The target is a TRCF domain-containing protein from Enterobacteriaceae.

Target sequence: DELNDLRTELVDRFGTLPDAGRFLLASATIRLEAEKLGIKRIEAHEQGGFIEFGEKHKVSPNFLISLLQNQPKTFRLDGPVRLKFVHDLSERVTRIEFIKQLLRDCADNLLEA

Starting binder sequence: MDKEERKEFARLLAKVAKILLGGPGRVNLGDEPISLKDAIREELLWLAEEVFKDEDDVDVDEYVELVFKYAEEELQ

This is the structural model for those sequences.
Amino acid sequence: DELNDLRTELVDRFGTLPDAGRFLLASATIRLEAEKLGIKRIEAHEQGGFIEFGEKHKVSPNFLISLLQNQPKTFRLDGPVRLKFVHDLSERVTRIEFIKQLLRDCADNLLEA
Amino acid sequence: MDKEERKEFARLLAKVAKILLGGPGRVNLGDEPISLKDAIREELLWLAEEVFKDEDDVDVDEYVELVFKYAEEELQ
Repeated sequence: DELNDLRTELVDRFGTLPDAGRFLLASATIRLEAEKLGIKRIEAHEQGGFIEFGEKHKVSPNFLISLLQNQPKTFRLDGPVRLKFVHDLSERVTRIEFIKQLLRDCADNLLEA
Repeated sequence: MDKEERKEFARLLAKVAKILLGGPGRVNLGDEPISLKDAIREELLWLAEEVFKDEDDVDVDEYVELVFKYAEEELQ
């Protein structure tokens, strides 16, 4: 899609991007994947953050409950639409991979159409 | 990178910034909970400082504002 074309053109024309560029592209990828899942907002900073779900999000409630039950020190609810997480995300690569993995797990546990 | 390449690079970065700023979804992965636009600005500054570290004739603050200028041209 458009982001993959942009990534390819940037690397083809200007070479391997420094970490800041790879972080910027990763953030854009996360934004687009979140949109596909109906996730309205993601914030992640050094010690944690949250995912805010939209009204018609596609992530299975059973999966979300399992996160809360199986990883209660990491995940908890923050009101009716936010999944709060607490983790050491002080390193940017760790932060990106944490969010990517969480979204991948969400995508593997969708509501049936 | 010559001056024309710098502009072309800025236009590509503007398209990425437009993706981050557009639409209903918001993703902020910065080091602290600041506005999304300010978070993107900090990331672009970090990028420009690395890319142009050996190019003394580039004002990175002005370069980042050029990226936002290009991104805003697409949001009209």

All structures and binding changes here are computed predictions, not lab measurements.

The first design changes the binder's leucine 12 to asparagine, and it ranks worse. In the first helix, leucine lies against the target's Glu9, Leu10 and Phe14, whereas asparagine only hydrogen-bonds to Glu9. That bond seems poor compensation for the lost hydrophobic contact.

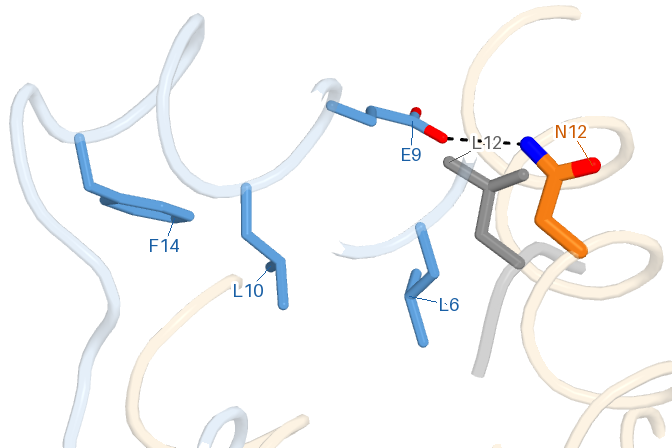
Leucine 12 to asparagine near the target's Glu9, Leu10 and Phe14, with the old side chain gray, the new one orange and target residues blue. Throughout, dashed lines are the polar contacts of just the one model drawn; only those that persist from model to model count as bonds in the text.

Changing valine 16 to threonine, asparagine 28 to glycine and leucine 44 to glutamate lowers predicted affinity. The binder shifts, and threonine meets the target's Leu3 and Leu6, keeping Leu24 but losing Leu25. Glycine drops a backbone hydrogen bond to the target's Ala44, and glutamate brings a charge against its Leu24. Any of these could contribute.

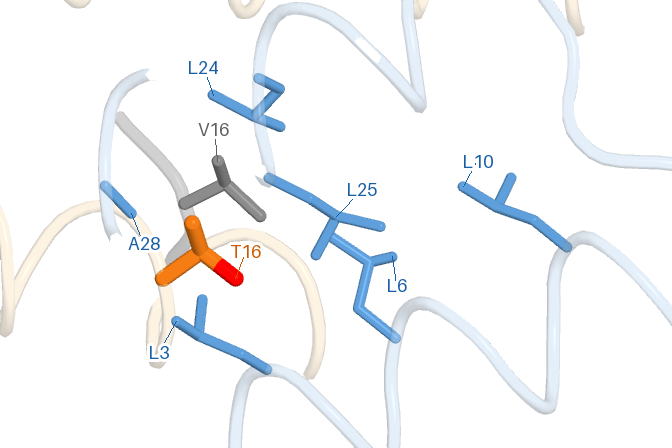
Valine 16 to threonine among the target's Leu3, Leu6, Leu24 and Leu25.

With lysine 15 to leucine, glycine 25 to aspartate and arginine 26 to isoleucine, the design ranks far worse. Position 15 still touches the target's Leu6, but position 25 loses its backbone hydrogen bond to Arg31, and position 26 no longer pairs with the target's strand at Lys40 and Ile42. Disrupted strand pairing is a plausible cause.

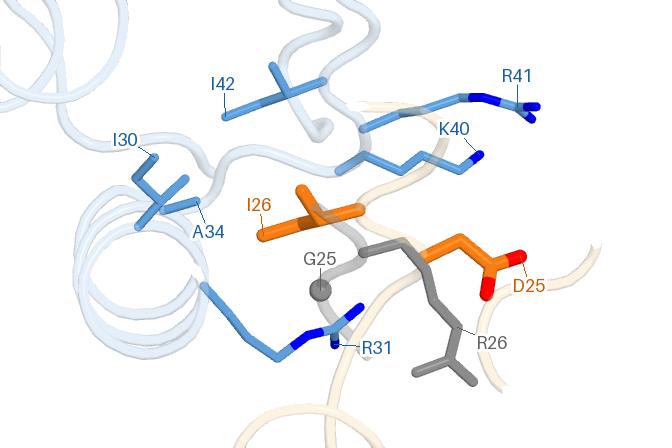
Arginine 26 to isoleucine and glycine 25 to aspartate beside the target's Arg31, Lys40 and Ile42.

Isoleucine 19 to tryptophan makes a much poorer predicted binder. Isoleucine sits against the target's Leu3 and Leu32, while tryptophan leaves Leu3 for Ala28 and Arg31. The binder's Glu8 also loses its salt bridge to the target's Arg13, suggesting that the bulky ring unsettles the first helix.

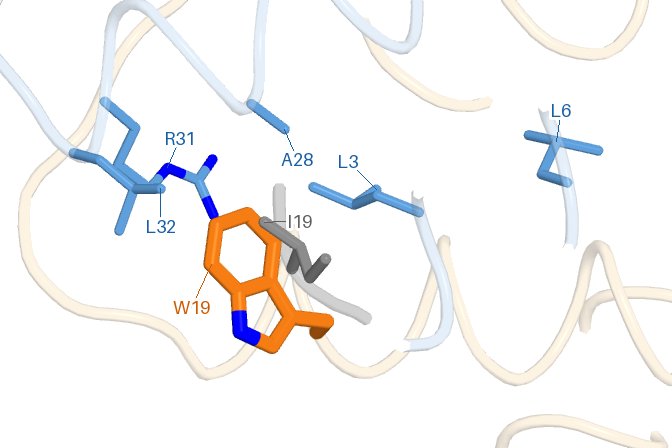
Isoleucine 19 to tryptophan with the target's Leu3, Ala28, Arg31 and Leu32.

Next come glutamate 32 to lysine and glutamate 50 to aspartate, and predicted affinity increases. Position 32 still only grazes the target's His45, and position 50 stays against Pro18, so their own contacts explain little. Elsewhere, the binder's Leu29 gains the target's Phe23, and the second helix gains contact with its Leu24. This becomes the running best.

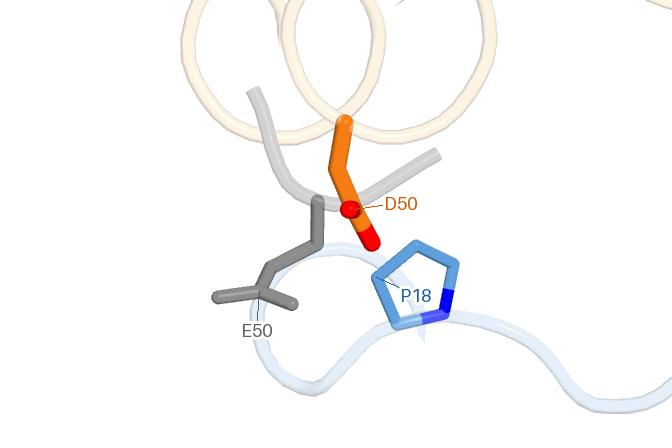
Glutamate 50 to aspartate next to the target's Pro18.

A design combining glutamate 5 to phenylalanine, glutamate 8 to aspartate and aspartate 31 to serine ranks far worse. Phenylalanine reaches the target's Phe14, but the binder's Met1 and Leu12 lose that ring. Asp8 keeps the salt bridge to the target's Arg13, while Ser31 trades a salt bridge with its Arg95 for a hydrogen bond. Either the lost charge pair or the rearranged packing may be costly.

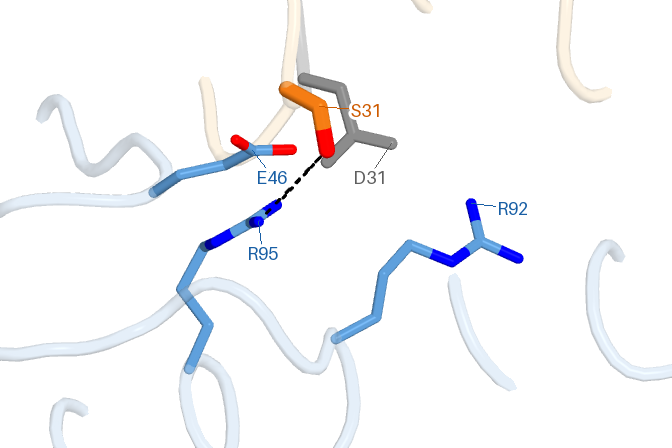
Aspartate 31 to serine near the target's Glu46, Arg92 and Arg95.

Glycine 30 to alanine gives a better predicted binder. This loop position keeps its backbone hydrogen bond to the target's His45. Farther off, the binder's Leu20 regains the target's Leu24, and Pro24 engages the target's Arg31 and Glu35. Alanine is less flexible than glycine and may steady the loop. It joins the running best.

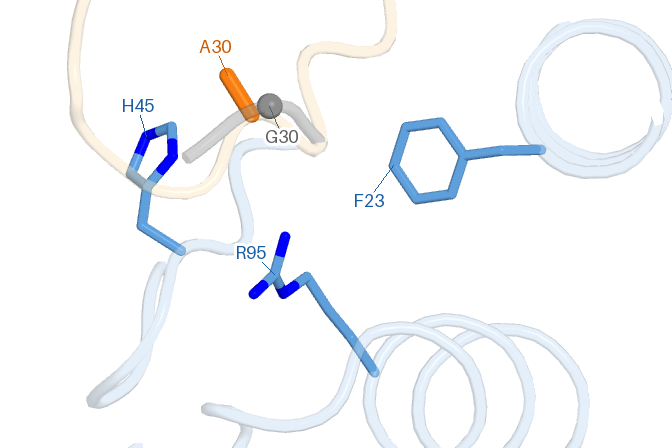
Glycine 30 to alanine beside the target's Phe23, His45 and Arg95.

Predicted affinity decreases with leucine 29 to asparagine. Leucine nestles among the target's Phe23, Ser27 and Ala44; asparagine gives up that packing for a hydrogen bond to Ser27, and the binder's Ala30 loses its bond to the target's His45. The site appears to prefer a hydrophobic occupant.

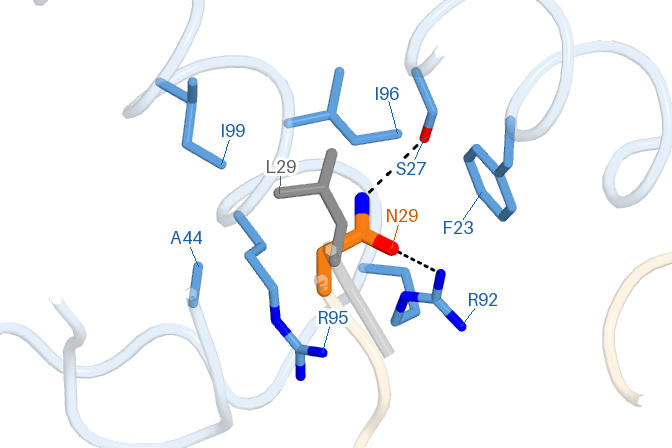
Leucine 29 to asparagine among the target's Phe23, Ser27, Ala44 and Arg95.

Together, lysine 15 to leucine, proline 24 to leucine and proline 33 to aspartate rank far worse. Position 15 again keeps the target's Leu6. Position 24 loses its hold on the target's Arg31 and Glu35, position 33 leaves His45, and the binder's Gly25 stops pairing with the target's Ile39 and Lys40. Removing the rigid prolines may loosen the loops flanking the binder's strand.

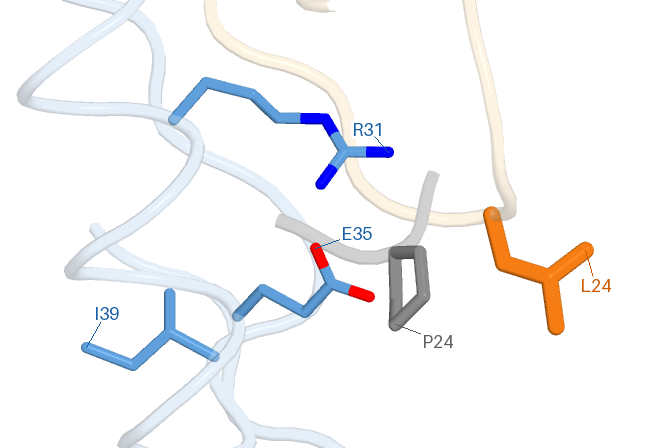
Proline 24 to leucine near the target's Arg31, Glu35 and Ile39.

Alanine 30 to glycine with proline 33 to tyrosine makes a poorer predicted binder. Both positions keep the target's His45, and glycine adds a backbone bond to Arg95. However, the contacts that the binder's Leu20 and Pro24 gained with alanine disappear, which fits a preference for alanine, although tyrosine may share the cost.

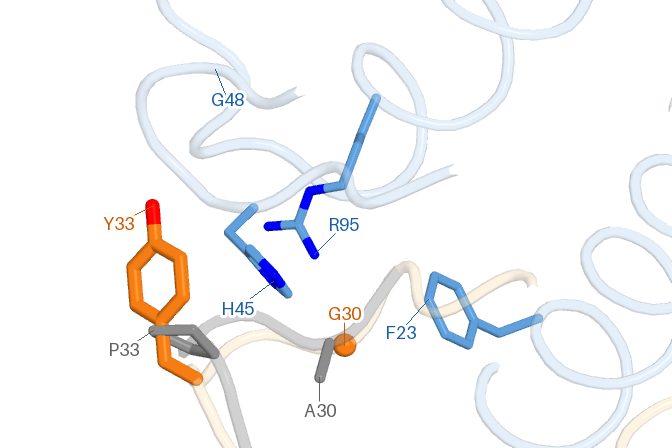
Alanine 30 to glycine and proline 33 to tyrosine around the target's His45 and Arg95.

When alanine 30 goes to glutamate, predicted affinity falls sharply. The backbone bond to the target's His45 disappears, and glutamate forms no salt bridge with nearby Arg95. The binder's Ile19 and Pro24 also lose their bonds to the target's Arg31. A long, charged side chain probably does not fit here.

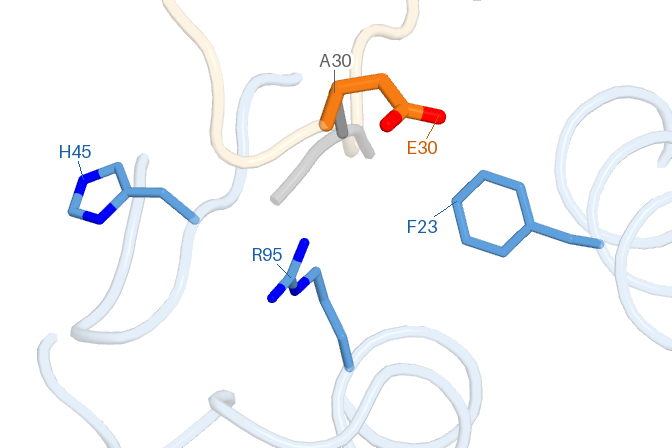
Alanine 30 to glutamate beside the target's Phe23, His45 and Arg95.

Tryptophan 46 to aspartate ranks about the same. In the running best, this second-helix tryptophan rests against the target's Arg92, while aspartate merely brushes Ala20. The ring's contact seems to add little.

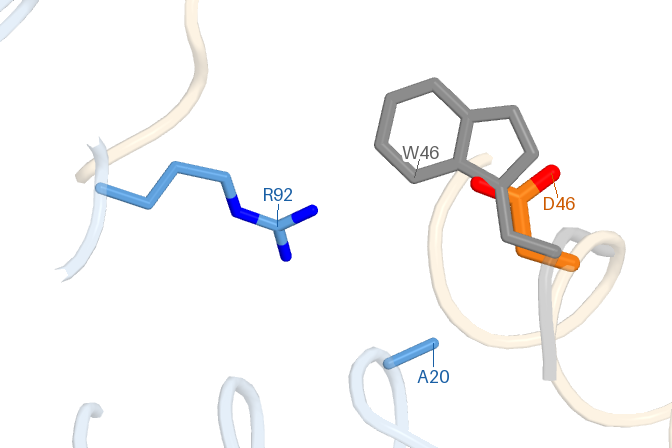
Tryptophan 46 to aspartate near the target's Ala20 and Arg92.

Tryptophan 46 to phenylalanine leaves predicted affinity essentially unchanged. The smaller ring also loses the target's Arg92 and only skims Ala20. With both an acid and an aromatic tolerated, the position looks permissive, and tryptophan stays.

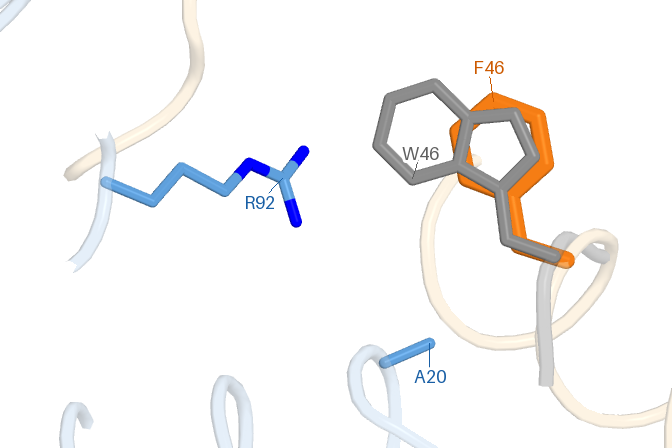
Tryptophan 46 to phenylalanine near the target's Ala20 and Arg92.

Glutamate 8 to alanine yields a comparable predicted binder. The salt bridge to the target's Arg13 goes at no evident cost, perhaps because water competes well for such a charge pair. The running best keeps glutamate.

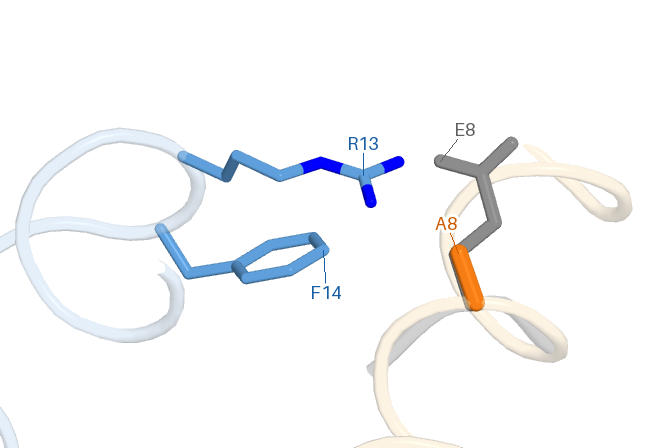
Glutamate 8 to alanine beside the target's Arg13 and Phe14.

Replacing methionine 1 with alanine, isoleucine 19 with leucine and glycine 23 with alanine sharply decreases predicted affinity. Position 1 leaves the target's Phe14, and position 23 remains marginal. Leu19 moves toward the target's Glu2, keeping Leu3 but losing Ala28, Leu32 and the backbone bond to Arg31. Isoleucine's shape may matter, though this design does not isolate it.

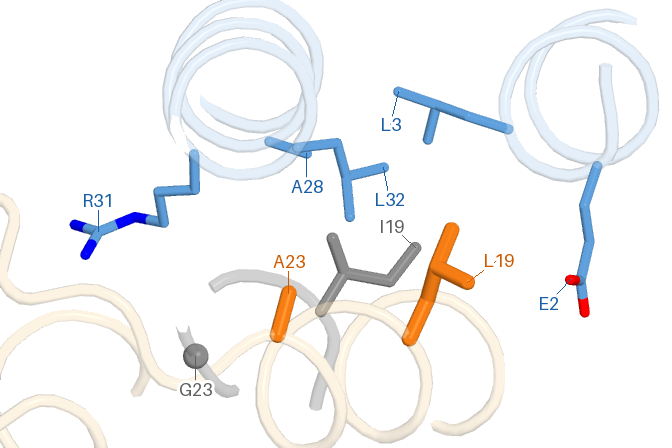
Isoleucine 19 to leucine and glycine 23 to alanine near the target's Glu2, Leu3, Ala28, Arg31 and Leu32.

The design with arginine 26 to lysine, glutamate 43 to isoleucine and leucine 75 to methionine ranks better. Lys26 preserves the backbone pairing with the target's Lys40 and Ile42, and position 75 stays off the interface. Ile43 gives up a salt bridge to the target's Arg92 but offers its Phe23 and Leu24 a nonpolar partner, a likely though unproven source of the gain. All these replacements enter the running best.

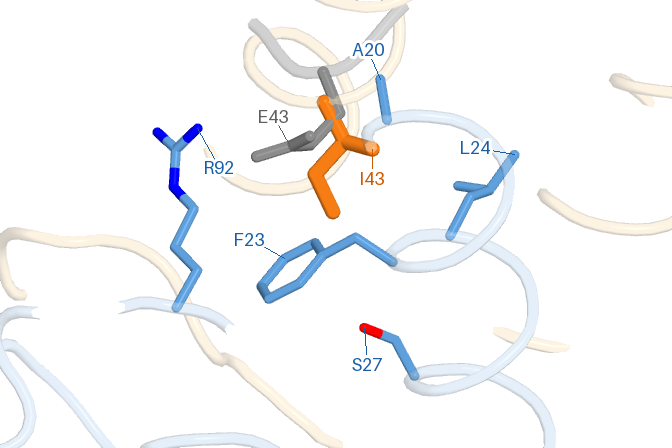
Glutamate 43 to isoleucine with the target's Phe23, Leu24 and Arg92.

Glutamate 5 to aspartate, glutamate 8 to alanine and leucine 12 to arginine produce a far poorer predicted binder. The model cannot place it reliably, so its new contacts are unknown. Ala8 was tolerated earlier and Glu5 hardly reached the target, so suspicion falls on arginine, which would put a charge by the target's Leu10 and Phe14.

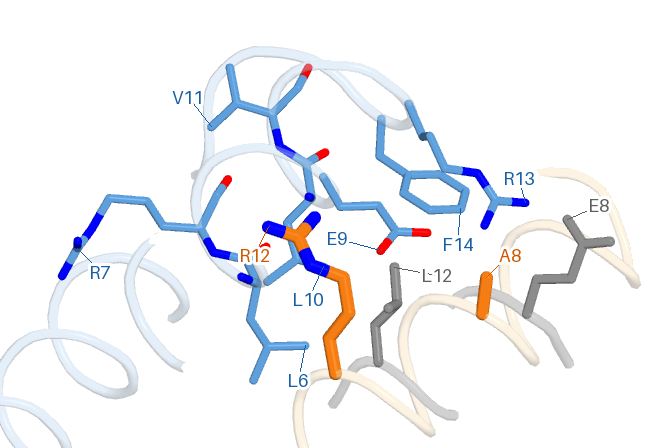
Leucine 12 to arginine and glutamate 8 to alanine, laid onto the earlier design's pose, near the target's Leu10, Arg13 and Phe14.

Glycine 22 to aspartate ranks worse. Glycine makes only faint contact with the target's Arg31, and aspartate gains a backbone bond to it. Yet the binder's Leu20 and Leu44 both lose the target's Leu24, so the new loop contact may come at the expense of helix packing.

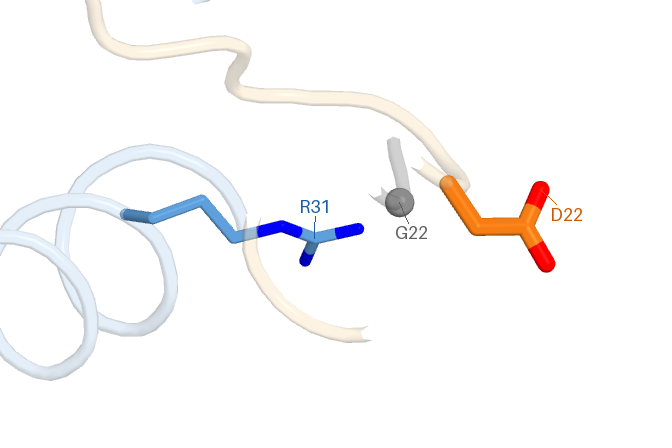
Glycine 22 to aspartate next to the target's Arg31.

With proline 24 to glycine and leucine 29 to glutamine, predicted affinity drops steeply. Glycine loses proline's contacts with the target's Arg31 and Glu35, while glutamine abandons Phe23, Ser27 and Ala44 for Ile96. Both losses echo earlier designs, and either could be responsible.

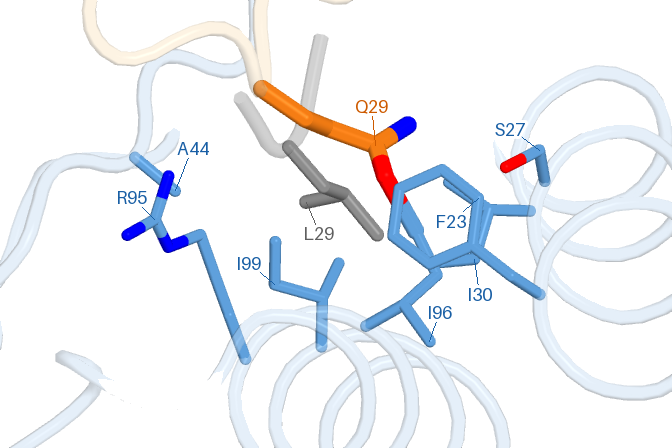
Leucine 29 to glutamine among the target's Phe23, Ser27, Ala44 and Ile96.

The best design overall carries Lys26, Ala30, Lys32, Ile43, Asp50 and Met75. It ranks far better than the start, and its interface is predicted with confidence.

Final binder sequence: MDKEERKEFARLLAKVAKILLGGPGKVNLADKPISLKDAIREILLWLAEDVFKDEDDVDVDEYVELVFKYAEEEMQ

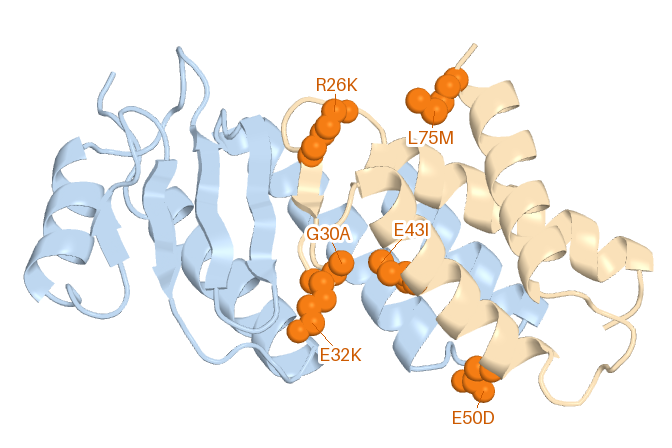
The final complex, with the target pale blue, the binder pale orange and side chains that differ from the start as orange spheres.

Against this target, the predictions favor well-fitted hydrophobic side chains at the binder's main contacts. Leu12 covers the target's Leu10 and Phe14, Ile19 fits by its Leu3, Ala28 and Leu32, and Leu29 meets its Phe23, Ser27 and Ala44. The binder's Val16, Leu20, Ile43 and Leu44 surround the target's Leu24. Polar replacements at 12 and 29 and extra bulk at 19 are disfavored.

The predictions also favor intact backbone pairing between binder residues 25 to 28 and the target's strand from Ile39 to Ala44. In the flanking loops, the preferred binder has glycine at 22 and a small alanine at 30, with acidic replacements best avoided at both. On evidence from combined replacements only, it also keeps Pro24, Gly25 and Pro33, along with Asp31 facing the target's Arg92 and Arg95. Binder positions 8 and 46 appear more forgiving.